# Mutating a nanobody against the archaeal UPF0235 protein LFW1441_00406

A helical glutamate stands out in this site on LFW1441_00406, an archaeal UPF0235 protein: the starting nanobody pairs with its charge, leans against it and hydrogen-bonds to its backbone. All structures and binding effects here are computed, and only experiments could confirm them.

Target: MRFVVRVTPNAKETAFFMRDGVFCCRLKAKPLEGKANRELEETLSEALGKKVKIVRGAKSREKTCETDANEDDLKKIFDAGVAEPGQKGQ

Starting nanobody: QVQLQESGGGLVQAGGSLRLSCAVSGILVSINNMYWYRQAPGKQRELVAIILSKGRTYYADSAKGRFTISRDNTKNTVYLQMDNLKPEDTAVYYCNAKYNDRDYWGQGTQVTVSS

In silico complex, binder last:
Amino acid sequence: MRFVVRVTPNAKETAFFMRDGVFCCRLKAKPLEGKANRELEETLSEALGKKVKIVRGAKSREKTCETDANEDDLKKIFDAGVAEPGQKGQ
Amino acid sequence: QVQLQESGGGLVQAGGSLRLSCAVSGILVSINNMYWYRQAPGKQRELVAIILSKGRTYYADSAKGRFTISRDNTKNTVYLQMDNLKPEDTAVYYCNAKYNDRDYWGQGTQVTVSS
């Protein structure tokens, strides 16, 4: 399936969340030399357990991704607003 | 053959703690992503925490700072430590694994937090 995600690079921690009906992702990588794109693919692939690839918008803050993961799993991660543990609770 | 069995739920006062366990057979928790979900009456099942095969963890906003997911690879068991519990944490808690394109769920364990 394909889905659009809006990416914010150079964040303090990785997070996946929903804002105004848009899939959003904060990534720690800087927006440099494809690092944020690689981090997006790696972190979503790991979290979903299925490969995620950017297929359109590699140079845009809004990227189109493709995955074999089911839509319900994708929505549950973004609807829950999951993030790596911050300074607290660690 | 994959089986998951939750335990450790119960009745607890607000501010208290519980540790949930998920005993796993048929797959290894050390090389599979493991998930905790919960479902309150009248609500959809929601994701609470993830422990990835490589050990990285993620938490839902509702759980951050209070809950800790972990695993013991020698016992093939996943845990959810829940601290500073609130009445809104009252739910049936389920562990989940995804393996060979199937979802596996335990029977759930009831957590009830009284004020």
């Amino acid at each position: 399936m394909r889905f659009v995600v809006r990416v914010t690079p150079n964040a303090k921690e990785t997070a996946f969340f929903m804002r105004d009906g848009v899939f959003c992702c904060r990534l720690k990588a800087k927006p440099l030399e494809g690092k944020a794109n690689r981090e997006l693919e790696e972190t979503l692939s790991e979290a979903l357990g299925k490969k995620v690839k950017i297929v359109r918008g590699a140079k845009s803050r809004e990227k189109t991704c493709e995955t074999d993961a089911n839509e319900d799993d994708l929505k549950k991660i973004f609807d829950a607003g999951v993030a790596e543990p911050g300074q607290k609770g660690q | 053959q994959v089986q998951l069995q939750e335990s450790g739920g119960g009745l607890v006062q607000a501010g208290g703690s519980l540790r949930l366990s998920c005993a796993v057979s048929g797959i290894l928790v050390s090389i599979n992503n493991m998930y905790w979900y919960r479902q309150a009456p009248g609500k959809q099942r929601e994701l609470v925490a993830i422990i990835l095969s490589k050990g990285r963890t993620y938490y839902a906003d509702s759980a951050k700072g209070r809950f800790t997911i972990s695993r013991d690879n020698t016992k093939n068991t996943v845990y959810l430590q829940m601290d500073n519990l609130k009445p809104e944490d009252t739910a049936v808690y389920y562990c989940n694994a995804k393996y060979n394109d199937r979802d596996y769920w335990g029977q759930g364990t009831q957590v009830t937090v009284s004020s």

Numbering is sequential along each chain, with no antibody scheme applied. The glutamate is target Glu46. Mutations are always in the binder, and each step is compared with the parent, the best design so far.

## Step 1: Arg56→Gln

Arg56 in CDR2 forms salt bridges with target Glu46 and Glu84. With glutamine, predicted affinity is far lower. The variant cannot be placed reliably, but a shorter, neutral side chain presumably fails to bridge the two acids.

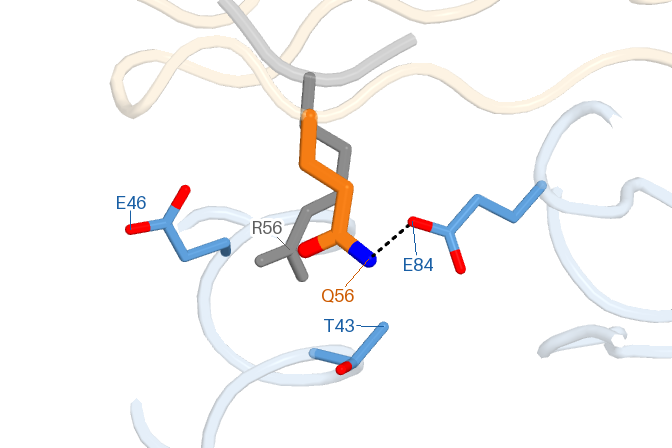
Arg56→Gln, with the old side chain gray, the new one orange, and target Thr43, Glu46 and Glu84 blue. These views use one predicted model apiece and draw its polar contacts as dashes; a bond that most other predictions lack is treated as absent in the text.

## Step 2: Tyr35→Met/Tyr99→Glu

Tyr35 in CDR1 hydrogen-bonds to the backbone of target Ala47, while Tyr99 in CDR3 has no stable partner. The pair comes out ahead in the prediction and becomes the parent. Neither new residue touches the target consistently, and binder Tyr37 loses contact with target Lys76. The contacts do not explain the gain, and neither mutation can be credited alone.

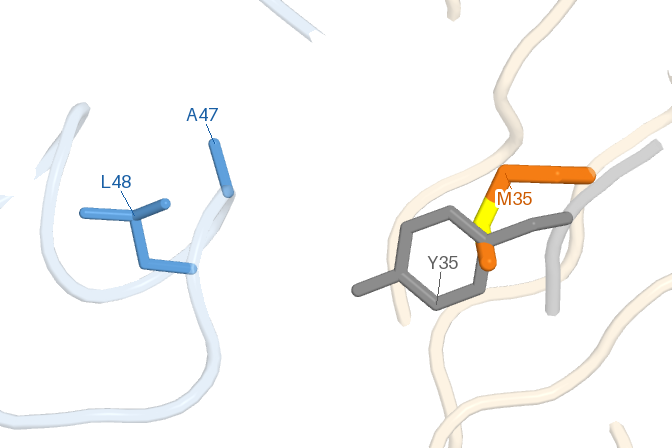
Tyr35→Met beside target Ala47 and Leu48.

## Step 3: Leu52→Lys/Tyr58→Asn

In CDR2, Leu52 rests on target Glu46 and Ala47, and Tyr58 covers target Thr14, Phe16, Val82, Ala83 and Glu84. This variant ranks far worse, with no dependable binding geometry. Both mutations replace good packing groups with more polar ones, so either could be responsible.

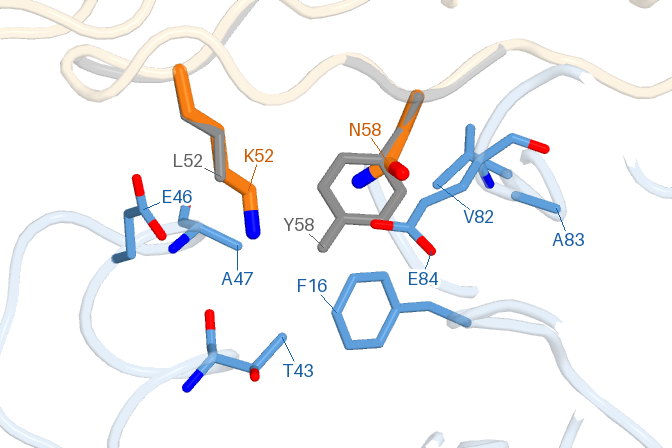
Leu52→Lys/Tyr58→Asn laid onto the parent's pose, near target Phe16, Glu46, Ala47 and Val82.

## Step 4: Leu52→Lys/Tyr58→Phe

Leu52, on the target helix, again becomes lysine, while Tyr58, on the patch around target Phe16, becomes phenylalanine. Computed binding goes down sharply, and the pose is again uncertain. Keeping the ring is no rescue, which casts suspicion on the lysine.

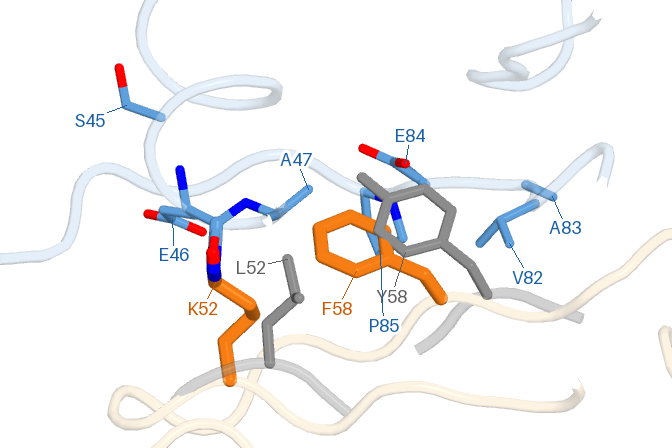
Leu52→Lys/Tyr58→Phe with target Glu46, Ala47 and Val82 through Pro85.

## Step 5: Tyr58→Phe

Here the only change is removal of the hydroxyl from the ring lying against target Phe16 and Val82. The mutation is predicted to be beneficial and is carried forward. Phe58 keeps the tyrosine's partners, and new hydrogen bonds join the binder's Lys54 backbone to target Glu46 and binder Arg56 to target Thr43.

This fairly nonpolar patch probably prefers a plain ring. The result also pins the loss in step 4 on Leu52→Lys, so a nearby glutamate does not guarantee that a lysine will suit.

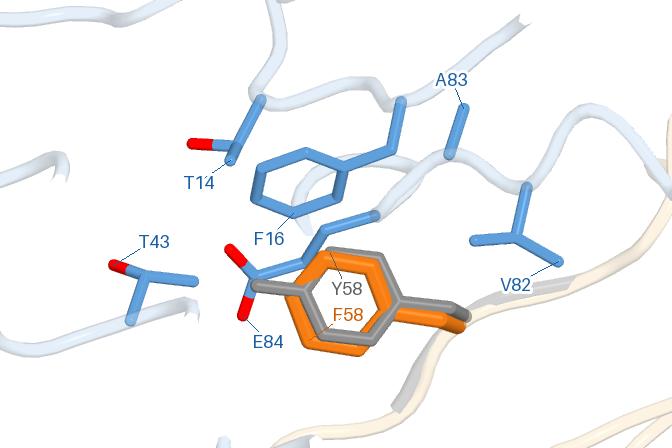
Tyr58→Phe among target Thr14, Phe16, Thr43 and Val82 through Glu84.

## Step 6: Asn33→Leu

Asn33 in CDR1 hydrogen-bonds to the backbone of target Glu46 and Ala47. Leucine comes out behind in the prediction. It touches Ala47, but its side chain cannot form hydrogen bonds, which is the likely cost.

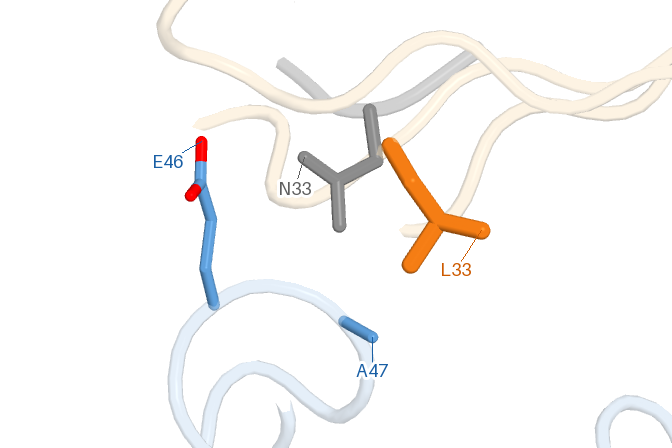
Asn33→Leu next to target Glu46 and Ala47.

## Step 7: Ile50→Thr

Ile50 in CDR2 has no persistent contact with the target. The threonine variant ranks worse. It makes no such contact either, so the interface offers no explanation, although isoleucine may help support neighboring binder side chains.

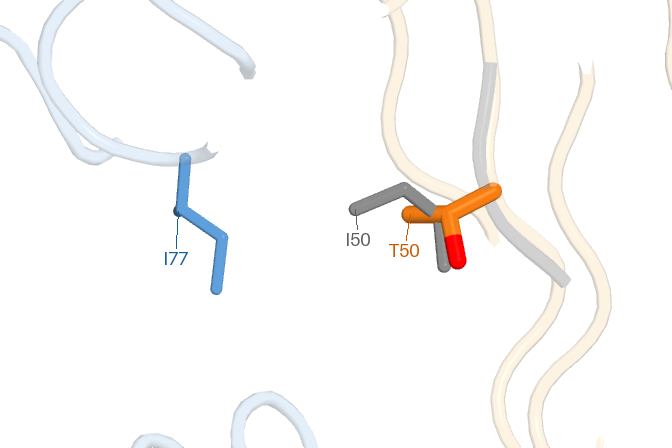
Ile50→Thr with target Ile77.

## Step 8: Phe58→Leu/Glu99→Tyr

Phe58 spans target Thr14, Phe16 and Val82 through Glu84, while Glu99, reverting here to tyrosine, has no regular partner. Together the mutations are predicted to be deleterious.

Leu58 no longer reaches Thr14 or Phe16, and Tyr99 remains unengaged. Binder Ala60 and Asp61 pick up target Ala80, while binder Lys98 loses its packing against target Asp73. The missing ring is a plausible cause, but this step does not isolate it.

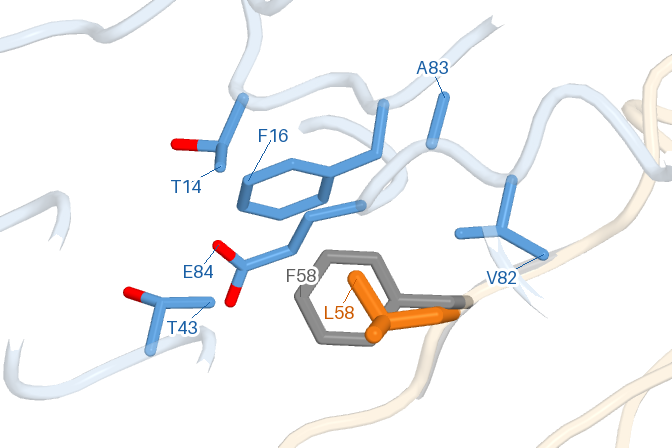
Phe58→Leu facing target Thr14, Phe16 and Val82 through Glu84.

## Step 9: Thr57→Lys

Thr57 in CDR2 only grazes target Ala83, Glu84 and Pro85. Lysine is predicted to be neutral, so the parent stays. It brushes the same residues without forming a salt bridge to Glu84, suggesting that this side chain contributes little.

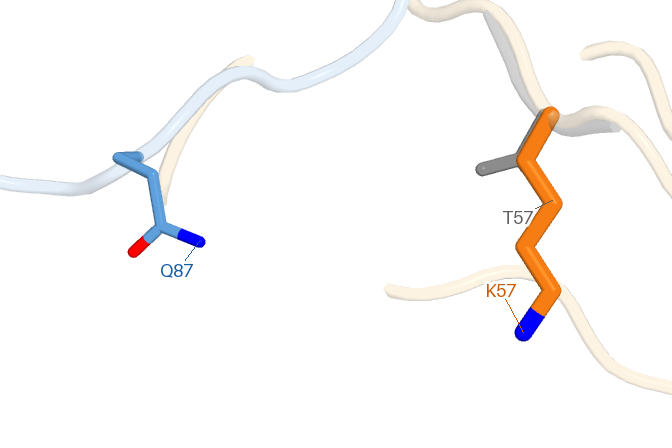
Thr57→Lys with target Gln87.

## Step 10: Tyr59→Phe

Tyr59 in CDR2 makes a backbone-to-backbone hydrogen bond with target Ala83 and lies against target Pro85. Computed binding is essentially unchanged, and the mutation is not kept. Phenylalanine preserves both contacts, apparently because neither needs the hydroxyl.

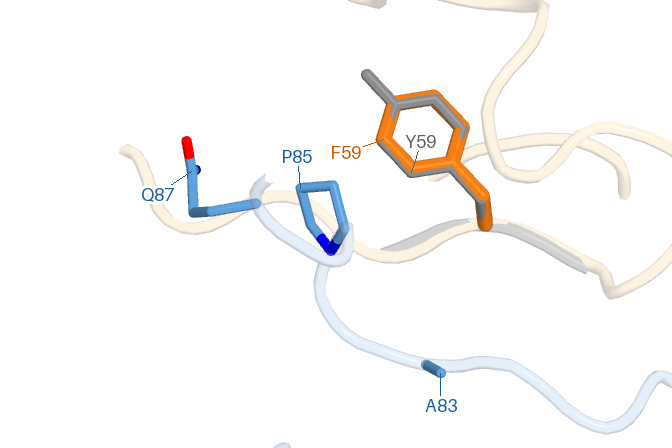
Tyr59→Phe alongside target Ala83, Pro85 and Gln87.

## Step 11: Asp101→Lys/Asp103→Gly

In CDR3, Asp101 forms a salt bridge with target Lys50, and Asp103 sits near the like charge of target Asp73. Predicted affinity is lower for the double mutant. Lys101 hardly reaches Lys50, and Gly103 has no lasting contact. Losing the salt bridge may outweigh any relief from repulsion, though glycine could also loosen the loop.

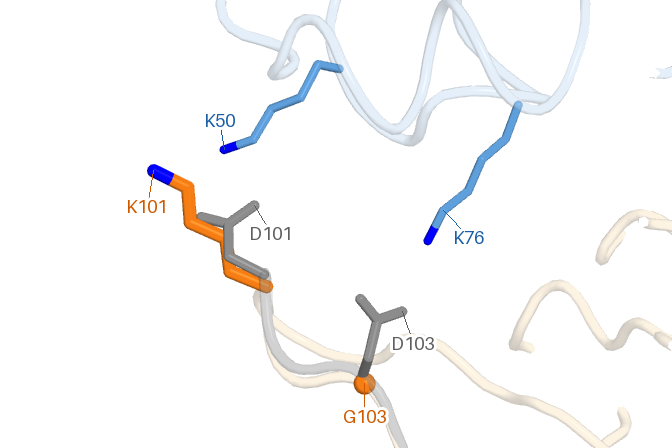
Asp101→Lys/Asp103→Gly opposite target Lys50 and Lys76.

## Step 12: Leu52→Phe/Lys98→Arg

Leu52 sits on target Glu46 and Ala47, while Lys98 in CDR3 lies against target Asp73 and pairs with its charge. Computed binding goes up, making this the new parent.

Phe52 and Arg98 retain those contacts, although Arg98 approaches the positive charge of target Lys76. At target Glu46, binder Arg56 regains a salt bridge and binder Lys54 loses its backbone hydrogen bond. Binder Asp103 is no longer close to target Asp73. A broader nonpolar face on the helix or arginine's wider charged group could each help, but their contributions cannot be separated.

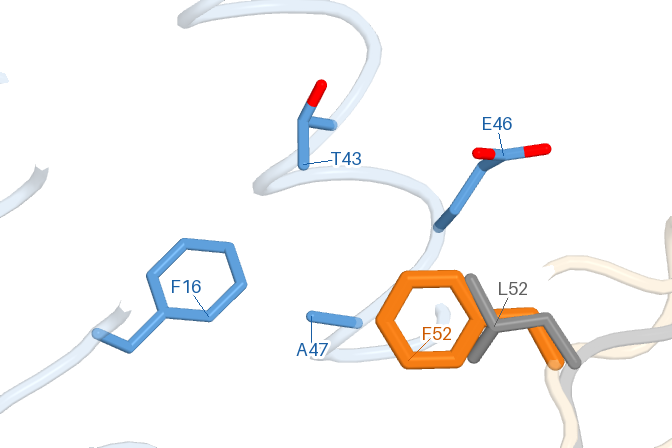
Leu52→Phe with target Phe16, Thr43, Glu46 and Ala47.

## Step 13: Asn33→Leu

In the new parent, Asn33 still bonds to the backbone of target Glu46 and Ala47. This time leucine ranks far worse. It again touches only Ala47, and the salt bridge from binder Arg56 to Glu46 disappears, as does binder Arg98's approach to target Lys76. Losses on two parents suggest that the amide anchors the binder to this helix.

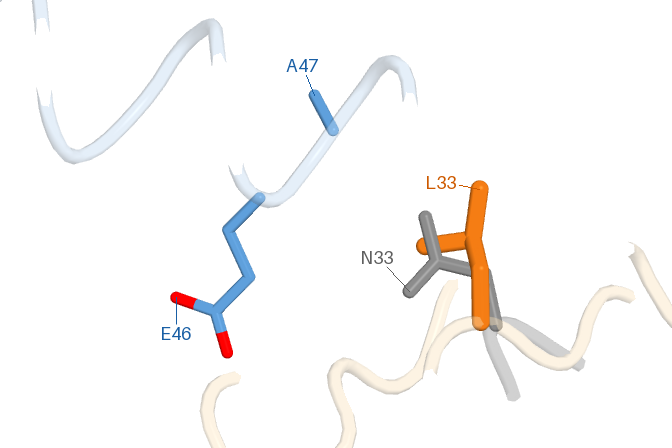
Asn33→Leu beside target Glu46 and Ala47.

## Step 14: Phe58→Met

Phe58 bridges target Thr14 and Phe16 and the loop from Val82 to Glu84. The prediction puts methionine behind the parent. It keeps all those partners and adds target Ala15, while binder Arg56 settles against target Glu84 and loses its hydrogen bond to target Thr43. A flexible chain probably fills this space less well than a rigid ring, despite its reach.

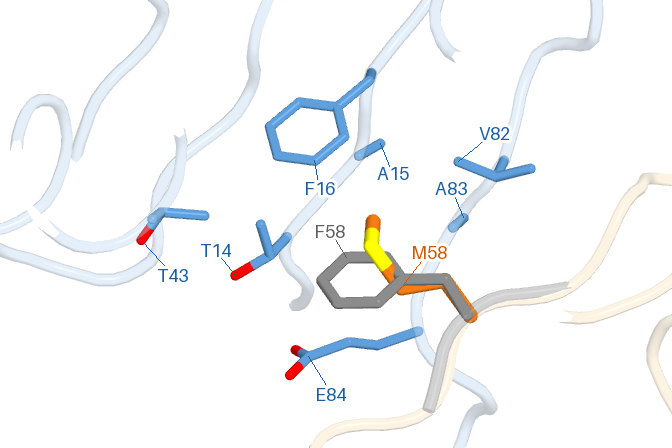
Phe58→Met among target Thr14 through Phe16, Thr43 and Val82 through Glu84.

## Step 15: Phe58→Leu

Leucine now replaces the same ring over target Thr14, Phe16 and the Val82 loop, with no accompanying mutation. Predicted affinity is much lower. Leu58 holds the other partners but loses Thr14, and binder Asn33 loses its bond to target Ala47. Hydrophobicity alone seems insufficient here.

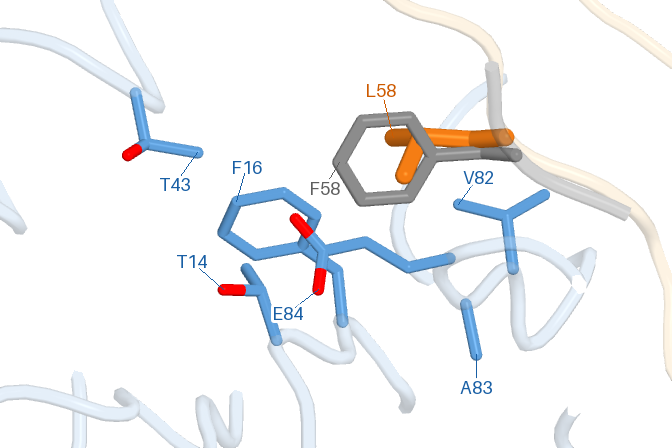
Phe58→Leu with target Thr14, Phe16, Thr43 and Val82 through Glu84.

## Step 16: Asp101→Asn/Asp103→Asn

Asp101 pairs with target Lys50 while lying near target Asp73, and Asp103 now pairs with target Lys76. The two amides are predicted to be strongly deleterious, and no trustworthy pose emerges. Since asparagine is about the size of aspartate, lost charge at one or both positions is the likely reason, consistent with step 11.

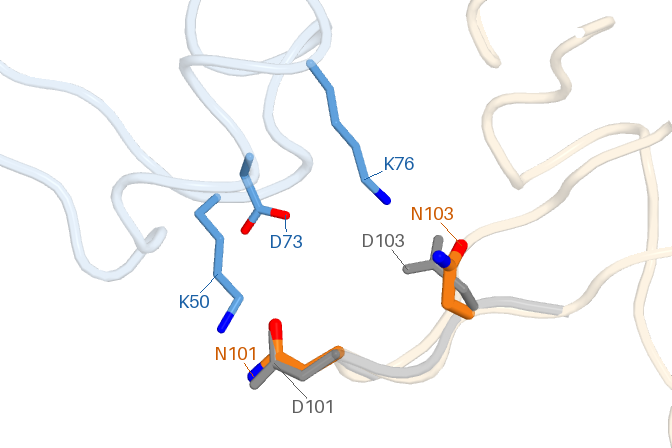
Asp101→Asn/Asp103→Asn laid onto the parent's pose, with target Lys50, Asp73 and Lys76.

## Step 17: Lys54→Asn

Lys54 in CDR2 leans on target Glu46. With asparagine, computed binding goes down steeply. Asn54 still touches Glu46, so the contacts leave the drop unexplained, though losing a positive charge near that acid may matter.

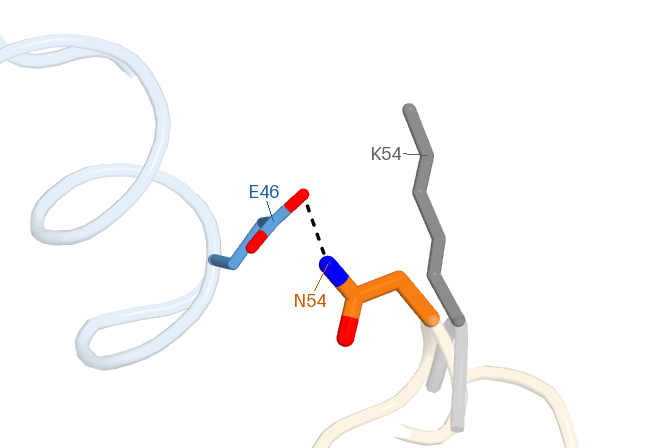
Lys54→Asn next to target Glu46.

## The resulting design: Tyr35→Met/Leu52→Phe/Tyr58→Phe/Lys98→Arg/Tyr99→Glu

The best design overall comes from step 12 and includes the mutations of steps 2 and 5. It ranks far better than the start, and its interface is predicted with confidence.

Final nanobody: QVQLQESGGGLVQAGGSLRLSCAVSGILVSINNMMWYRQAPGKQRELVAIIFSKGRTFYADSAKGRFTISRDNTKNTVYLQMDNLKPEDTAVYYCNARENDRDYWGQGTQVTVSS

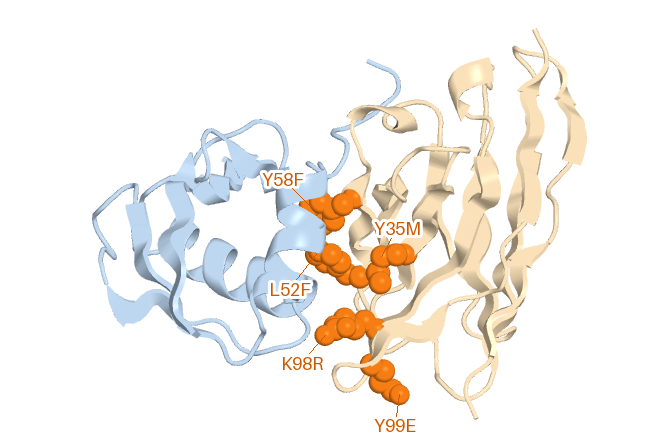
The whole final complex, with the target pale blue, the binder pale orange and the side chains that differ from the start as orange spheres.

## What this target wants from a binder

Around target Glu46 and Ala47, the predictions favor an amide at binder position 33 for backbone hydrogen bonds, a nonpolar side chain at 52, lysine at 54, and arginine at 56 to bridge target Glu46 and Glu84. On the patch around target Phe16 and Val82, they prefer phenylalanine at binder position 58 to tyrosine, methionine or leucine. Position 59 accepts tyrosine or phenylalanine, and 57 tolerates lysine.

In CDR3, the favored arrangement is complementary charge, with binder Arg98, Asp101 and Asp103 facing target Asp73, Lys50 and Lys76 respectively. The predictions argue against removing both of those binder aspartates, neutralizing Lys54 or Arg56, and placing leucine at 33, threonine at 50 or lysine at 52.